# Changing a nanobody against Protein Syd

The target is Protein Syd from Colwelliaceae: MNTSQQSLSNSIEQLLQQFIDTVQATKGALPEVEQDSEWISPCEQGQINAEGIIAWQPVAVDDELGFENVEKAIGYTIHNDIKTFFTSFYSDVIPAKCEHGELELLFTWNKDDFERLQQNIIGHLLMKQRLKQEPTLFFAVTDEDDINLVIKNDSGEVWVEPVGCEPKTLIAASLQEFIGTLSINYSD

The starting binder is a nanobody, numbered sequentially along its chain: QVQLQESGGGLVQAGGSLRLSCAASGSIFRFMYRGWYRQAPGKEREFVAAIRINRRKKYADSVKGRFTISRDNAKNTVYLQMNSLKPEDTAVYYCAVKLLAVDGTYYWGQGTQVTVSS

Every structure and binding outcome here is computed, not measured.

## I28L/R52S/L100I

For I28L/R52S/L100I, the model expects binding to fall sharply, so the starting design remains the running best. In CDR3, L100 lies against target L106 and F138, its backbone hydrogen-bonded to target N120. I100 trades all this for target V141. CDR1's L28 only grazes the target, and CDR2's S52 loses the arginine's faint contact. Binder K98 also loses its salt bridge to target D146, suggesting a wider shift of CDR3.

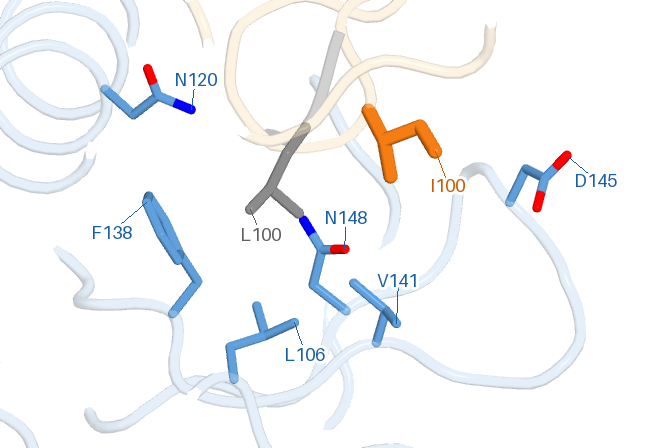
L100I near target L106, N120, F138 and V141, with the old side chain gray, the new one orange and target residues blue. These views use one predicted model apiece and draw its polar contacts as dashes; a bond that most other predictions lack is treated as absent in the text.

## I28Y/R56K/K98L

The I28Y/R56K/K98L variant's predicted affinity increases, and it becomes the running best. L98 gives up the lysine's salt bridge to target D146 and rests against D145, so that charge pair appears dispensable. Y28 still only brushes target R116, and CDR2's K56 makes no lasting contact. Elsewhere, binder R52 gains a hydrogen bond to the target T142 backbone, and binder V102 meets target G123. No single change can be credited.

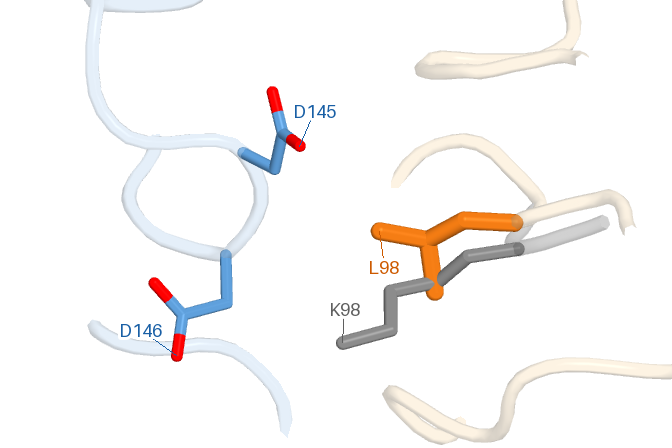
K98L beside target D145 and D146.

## Y28N/F29L/L100I

With Y28N/F29L/L100I, binding is predicted to stay about the same, and the changes are not kept. N28 hydrogen-bonds to target R116. L29 covers only target Q119 and N120, leaving D113 and R116 to binder R30. This time I100 stays against target L106 and F138, though without the bond to N120. Isoleucine can evidently serve here, so it may not explain the earlier fall by itself.

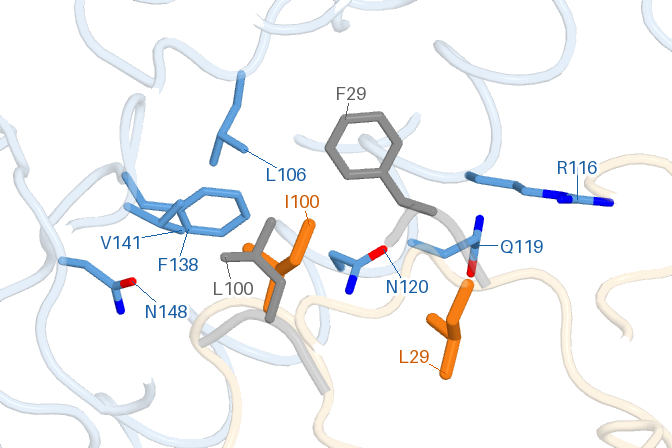
F29L and L100I with target L106, Q119, N120 and F138.

## Y28E/L100G/D103Y

For Y28E/L100G/D103Y, the model expects binding to fall, leaving the running best unchanged. E28 gains a salt bridge to target R116, and CDR3's Y103 touches target G123 in place of M127. G100, with no side chain, loses target L106, F138 and N120. Uncovering that largely hydrophobic patch plausibly costs more than an exposed salt bridge returns.

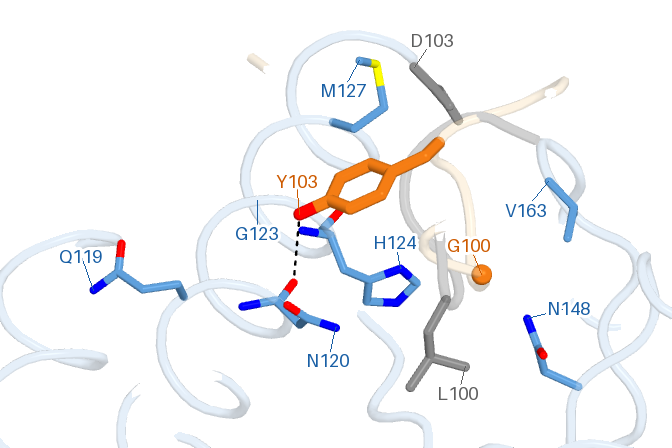
L100G and D103Y with target N120, G123, M127, N148 and V163.

## M32L/L100S/D103L

The M32L/L100S/D103L variant's predicted affinity drops steeply, and it is set aside. In the running best, CDR1's M32 lies against target V141 and D145, L100 covers target L106 and F138, and D103 touches target M127. The variant cannot be placed reliably, so its contacts offer no explanation. A small, polar serine at 100 is one chemical suspect.

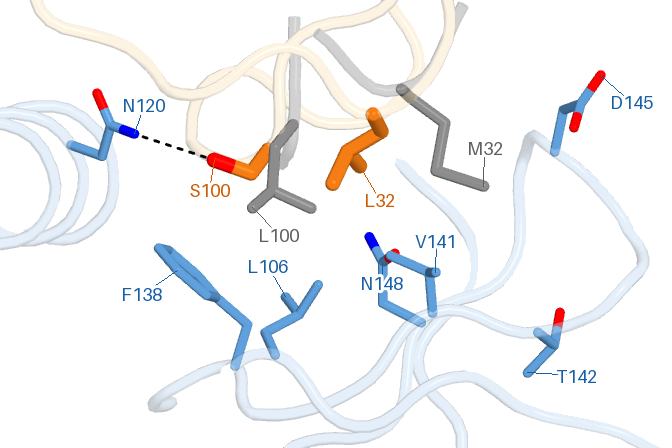
L100S and M32L near target L106, F138, V141 and D145.

## Y28W/R52K/G104S

With Y28W/R52K/G104S, binding is predicted to improve, making this the running best. W28 settles against target R116, where a broad aromatic ring suits arginine. K52 keeps a salt bridge to target D145 but loses the bond to T142. CDR3's S104 firms up glycine's faint contact with target V163. Meanwhile, binder F29 shifts toward target Q119, and binder R30 gains contacts with target D113 and the L106 backbone. The closer fit probably helps, though no change is isolated.

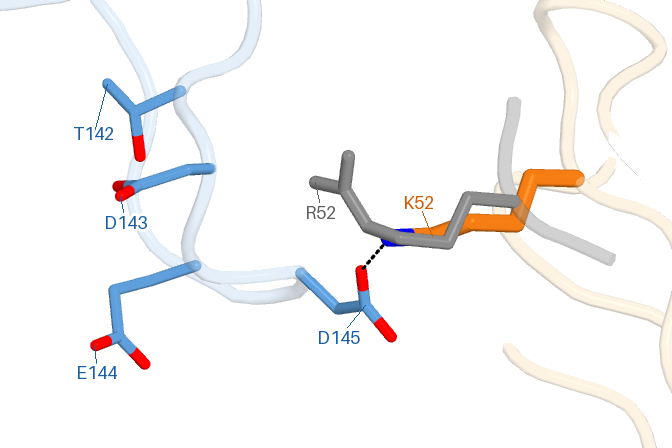
R52K beside target T142, D143, E144 and D145.

## I53F/V102S/Y106E

For I53F/V102S/Y106E, the model expects binding to fall sharply, and the running best stands. Beforehand, CDR2's I53 skims target V93 and L106, V102 rests on target N120 and G123, and CDR3's Y106 grazes target D145. No trustworthy pose emerges, so the cause is uncertain. Serine offers less surface to the target helix, glutamate could repel D145, and phenylalanine may be too bulky.

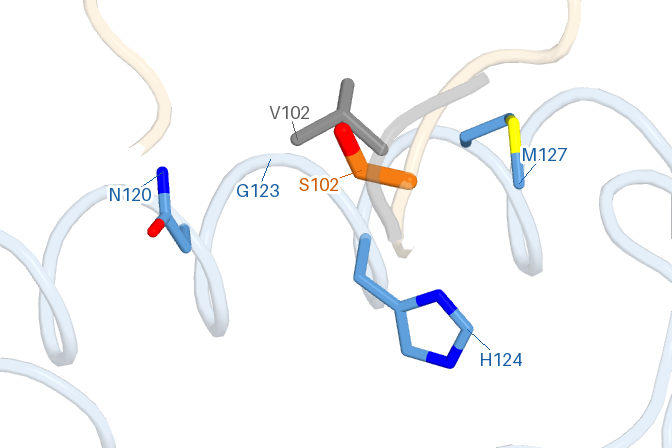
V102S near target N120, G123, H124 and M127.

## Y33R/A101L/V102T

The Y33R/A101L/V102T variant's predicted affinity decreases greatly, and it is dropped. CDR1's R33 forms a salt bridge to target D145, but binder K52 loses its own. L101 keeps target F138 and reaches N148, yet loses the backbone hydrogen bond that A101 makes to target H124. T102 leaves target N120 and G123. A larger residue at 101 may lever the loop off this helix.

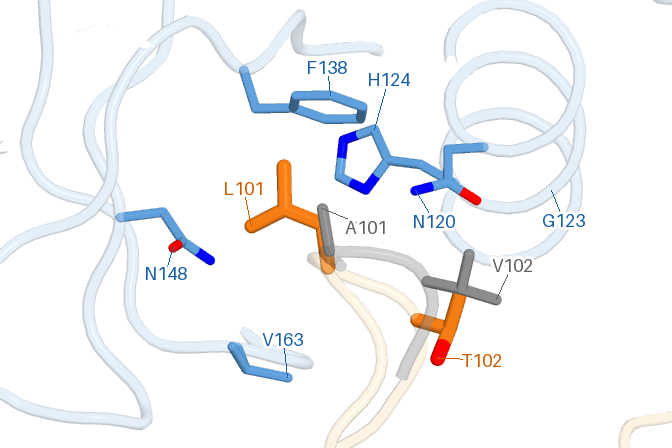
A101L and V102T with target N120, G123, H124, F138 and N148.

## M32N/N54S/S104P

With M32N/N54S/S104P, binding is predicted to stay about level, so the running best remains. N32 exchanges methionine's contacts with target V141 and D145 for a hydrogen bond to the D145 backbone. In CDR2, S54 preserves asparagine's hydrogen bond to target E104 and touches V93. P104 still meets target V163. Each replacement keeps or substitutes an interaction, which may explain the tolerance.

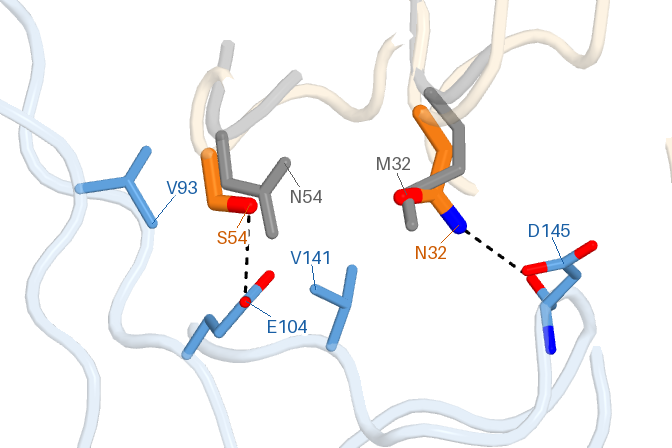
N54S and M32N with target V93, E104, V141 and D145.

## F29D/V102D/D103R

For F29D/V102D/D103R, the model expects a large fall in binding, and nothing is carried forward. D29 hydrogen-bonds to target N120 but gives up the ring's packing, while D102 loses steady contact altogether. R103 hydrogen-bonds to target N148 and the backbone of D145 and I147. However, binder R30 and L100 both lose their backbone bonds to target N120. The new bonds apparently cannot make up for a looser hold on the helix.

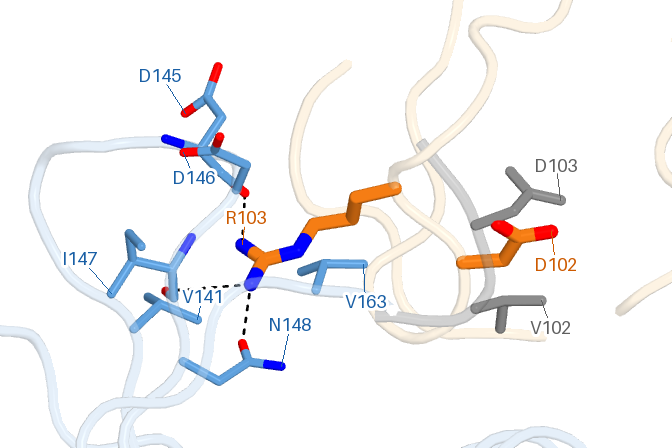
D103R and V102D near target D145, I147, N148 and V163, with the old binder laid onto the new pose.

## K57L/L98I/L100Q

The K57L/L98I/L100Q variant's predicted affinity falls a long way, and it is not kept. In CDR2, L57 cannot replace the lysine's salt bridge to target E34. I98 still rests against target D145. Q100 retains target F138 but loses L106 and the bond to N120. The missing charge pair and a polar amide on a hydrophobic patch are both plausible costs.

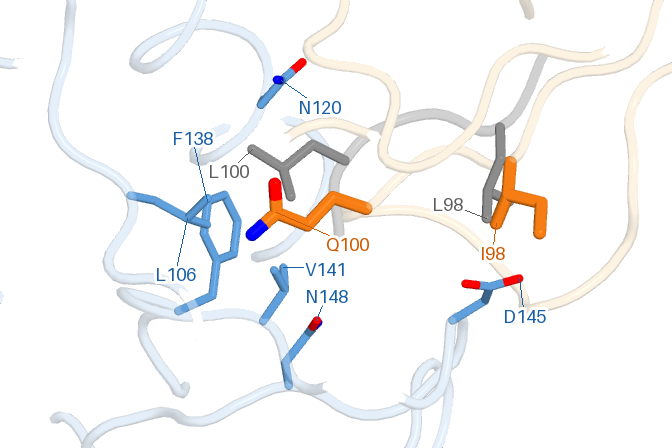
L100Q and L98I with target L106, N120, F138 and D145.

## N54S/R55F/A101E

With N54S/R55F/A101E, binding is predicted to weaken greatly, so the running best stays. S54 again holds target E104, making it an unlikely cause. CDR2's R55 lies along target V33 and D92 and forms a salt bridge with D92, whereas F55 finds no stable partner. E101 touches target H124 but loses both the backbone bond to it and the contact with F138. Either loss could matter.

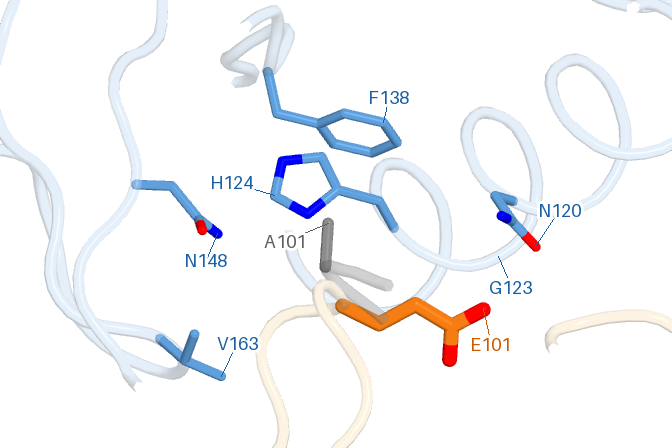
A101E near target N120, H124 and F138.

## R30M/R55F/L98R

For R30M/R55F/L98R, the model expects binding to fall, and the variant is discarded. In CDR1, R30 forms a salt bridge to target D113 and hydrogen-bonds to the L106 and F107 backbone. M30 loses these, keeping contact with target R116, L117 and N120. F55 touches target D92 without a salt bridge, and R98, like leucine, simply rests against target D145. The polar groups of the original arginines are probably what is missed.

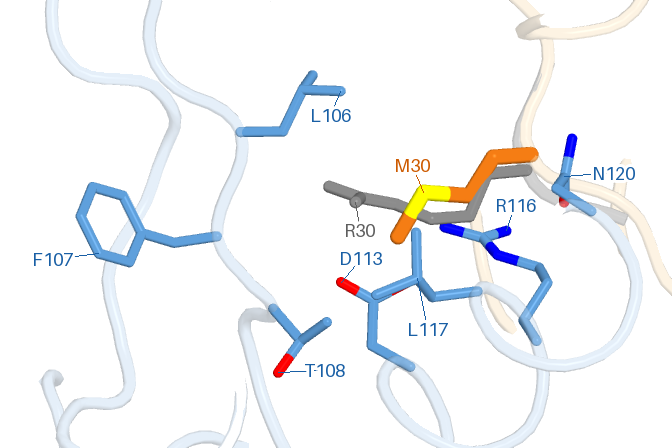
R30M with target L106, F107, D113, R116, L117 and N120.

## F29M/M32L/V102N

The F29M/M32L/V102N variant's predicted affinity is roughly maintained, leaving the running best in place. M29 still covers target Q119 and N120, and L32 still covers target V141 and D145, which argues against M32L alone causing the earlier steep drop. N102 stays against target G123 and hydrogen-bonds to the N120 backbone. A polar residue seems acceptable at 102 if it stays on the helix.

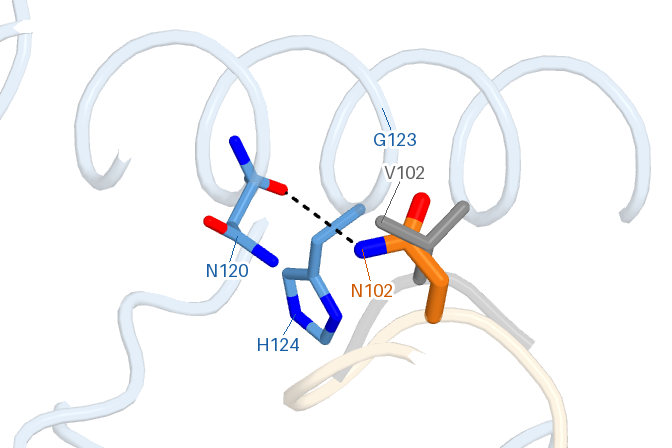
V102N beside target N120, G123 and H124.

## F29H/I53W/R55V

With F29H/I53W/R55V, binding is predicted to weaken sharply, and the changes are dropped. H29 keeps the contacts with target Q119 and N120. The much larger W53 presses against target E104 and V141, while binder N54 loses its hold on E104. V55 loses target V33 and D92, salt bridge included. Tryptophan may displace its neighbour just as CDR2 loses its charged anchor.

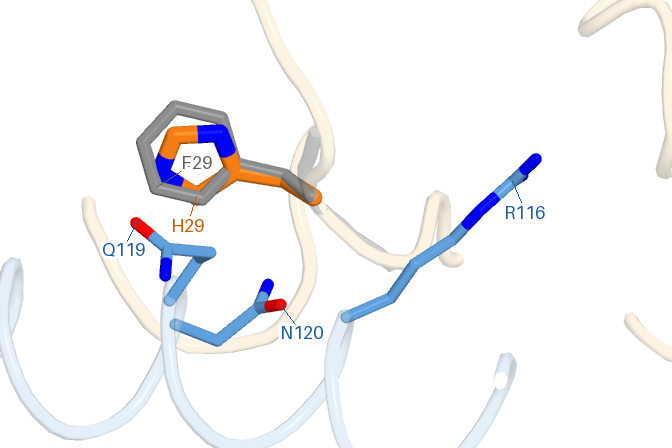
F29H near target R116, Q119 and N120.

## R55G/K57R/L100Y

For R55G/K57R/L100Y, the model expects binding to fall steeply, and the running best holds. Y100 keeps leucine's contacts, adds target V141 and N148, and hydrogen-bonds to the target A140 backbone. But G55 loses target V33 and D92, and R57, despite its charge, fails to keep the salt bridge to target E34. Binder R30 also loses some contacts. Losses in CDR2 could mask a useful tyrosine, but this variant cannot settle that.

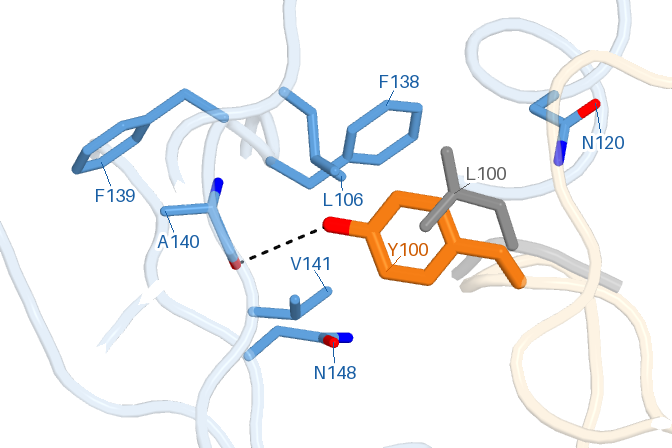
L100Y with target L106, N120, F138, A140, V141 and N148.

## W28D/F29Y/L100S

The W28D/F29Y/L100S variant's predicted affinity decreases, and it is not kept. D28 touches target R116 without forming a salt bridge, and Y29 preserves the contacts with target Q119 and N120. S100 keeps the backbone bond to target N120 but loses L106 and F138. That bond alone seems unable to replace hydrophobic packing, though losing the tryptophan may also contribute.

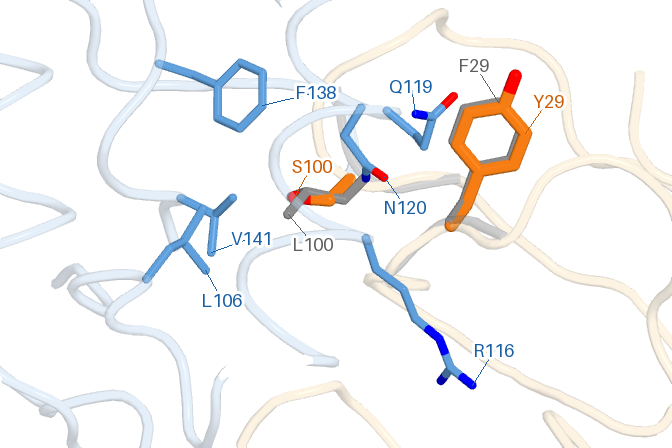
L100S and F29Y with target L106, Q119, N120 and F138.

## The final design

The best design overall comes from I28Y/R56K/K98L followed by Y28W/R52K/G104S, a net change of I28W/R52K/R56K/K98L/G104S. It is predicted to bind far better than the start, with a confidently modelled interface.

Its sequence is: QVQLQESGGGLVQAGGSLRLSCAASGSWFRFMYRGWYRQAPGKEREFVAAIKINRKKKYADSVKGRFTISRDNAKNTVYLQMNSLKPEDTAVYYCAVLLLAVDSTYYWGQGTQVTVSS

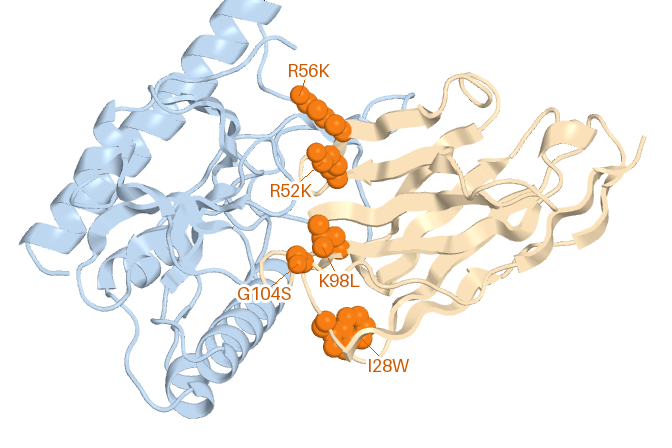
The final complex, with the target pale blue, the binder pale orange and side chains that differ from the start as orange spheres.

## What this target wants from a binder

Since changes always come in groups, these preferences are inferences.

At the centre, the predictions favor a hydrophobic residue at binder 100 covering target L106 and F138. Leucine serves, isoleucine depends on context, and tyrosine is unresolved; avoid glycine, serine and glutamine. They favor a small alanine at 101, its backbone bonded to target H124, and valine or asparagine at 102 against target N120 and G123.

Around that centre, they favor positive side chains paired with target acids: binder R30 with D113, K52 with D145, R55 with D92, and K57 with E34. Every variant replacing R55 is predicted to bind worse. Charge is not needed everywhere, as L98 shows.

In CDR1, they favor W28 against target R116, with phenylalanine, leucine or methionine at 29 over target Q119 and N120. Binder positions 32, 54 and 104 tolerate alternatives that maintain contact. Bulky aromatics at 53, larger residues at 101 and replacements of binder D103 appear only in variants with weaker predicted binding. Above all, avoid gaining a new contact at the cost of the hydrophobic centre or the existing anchors.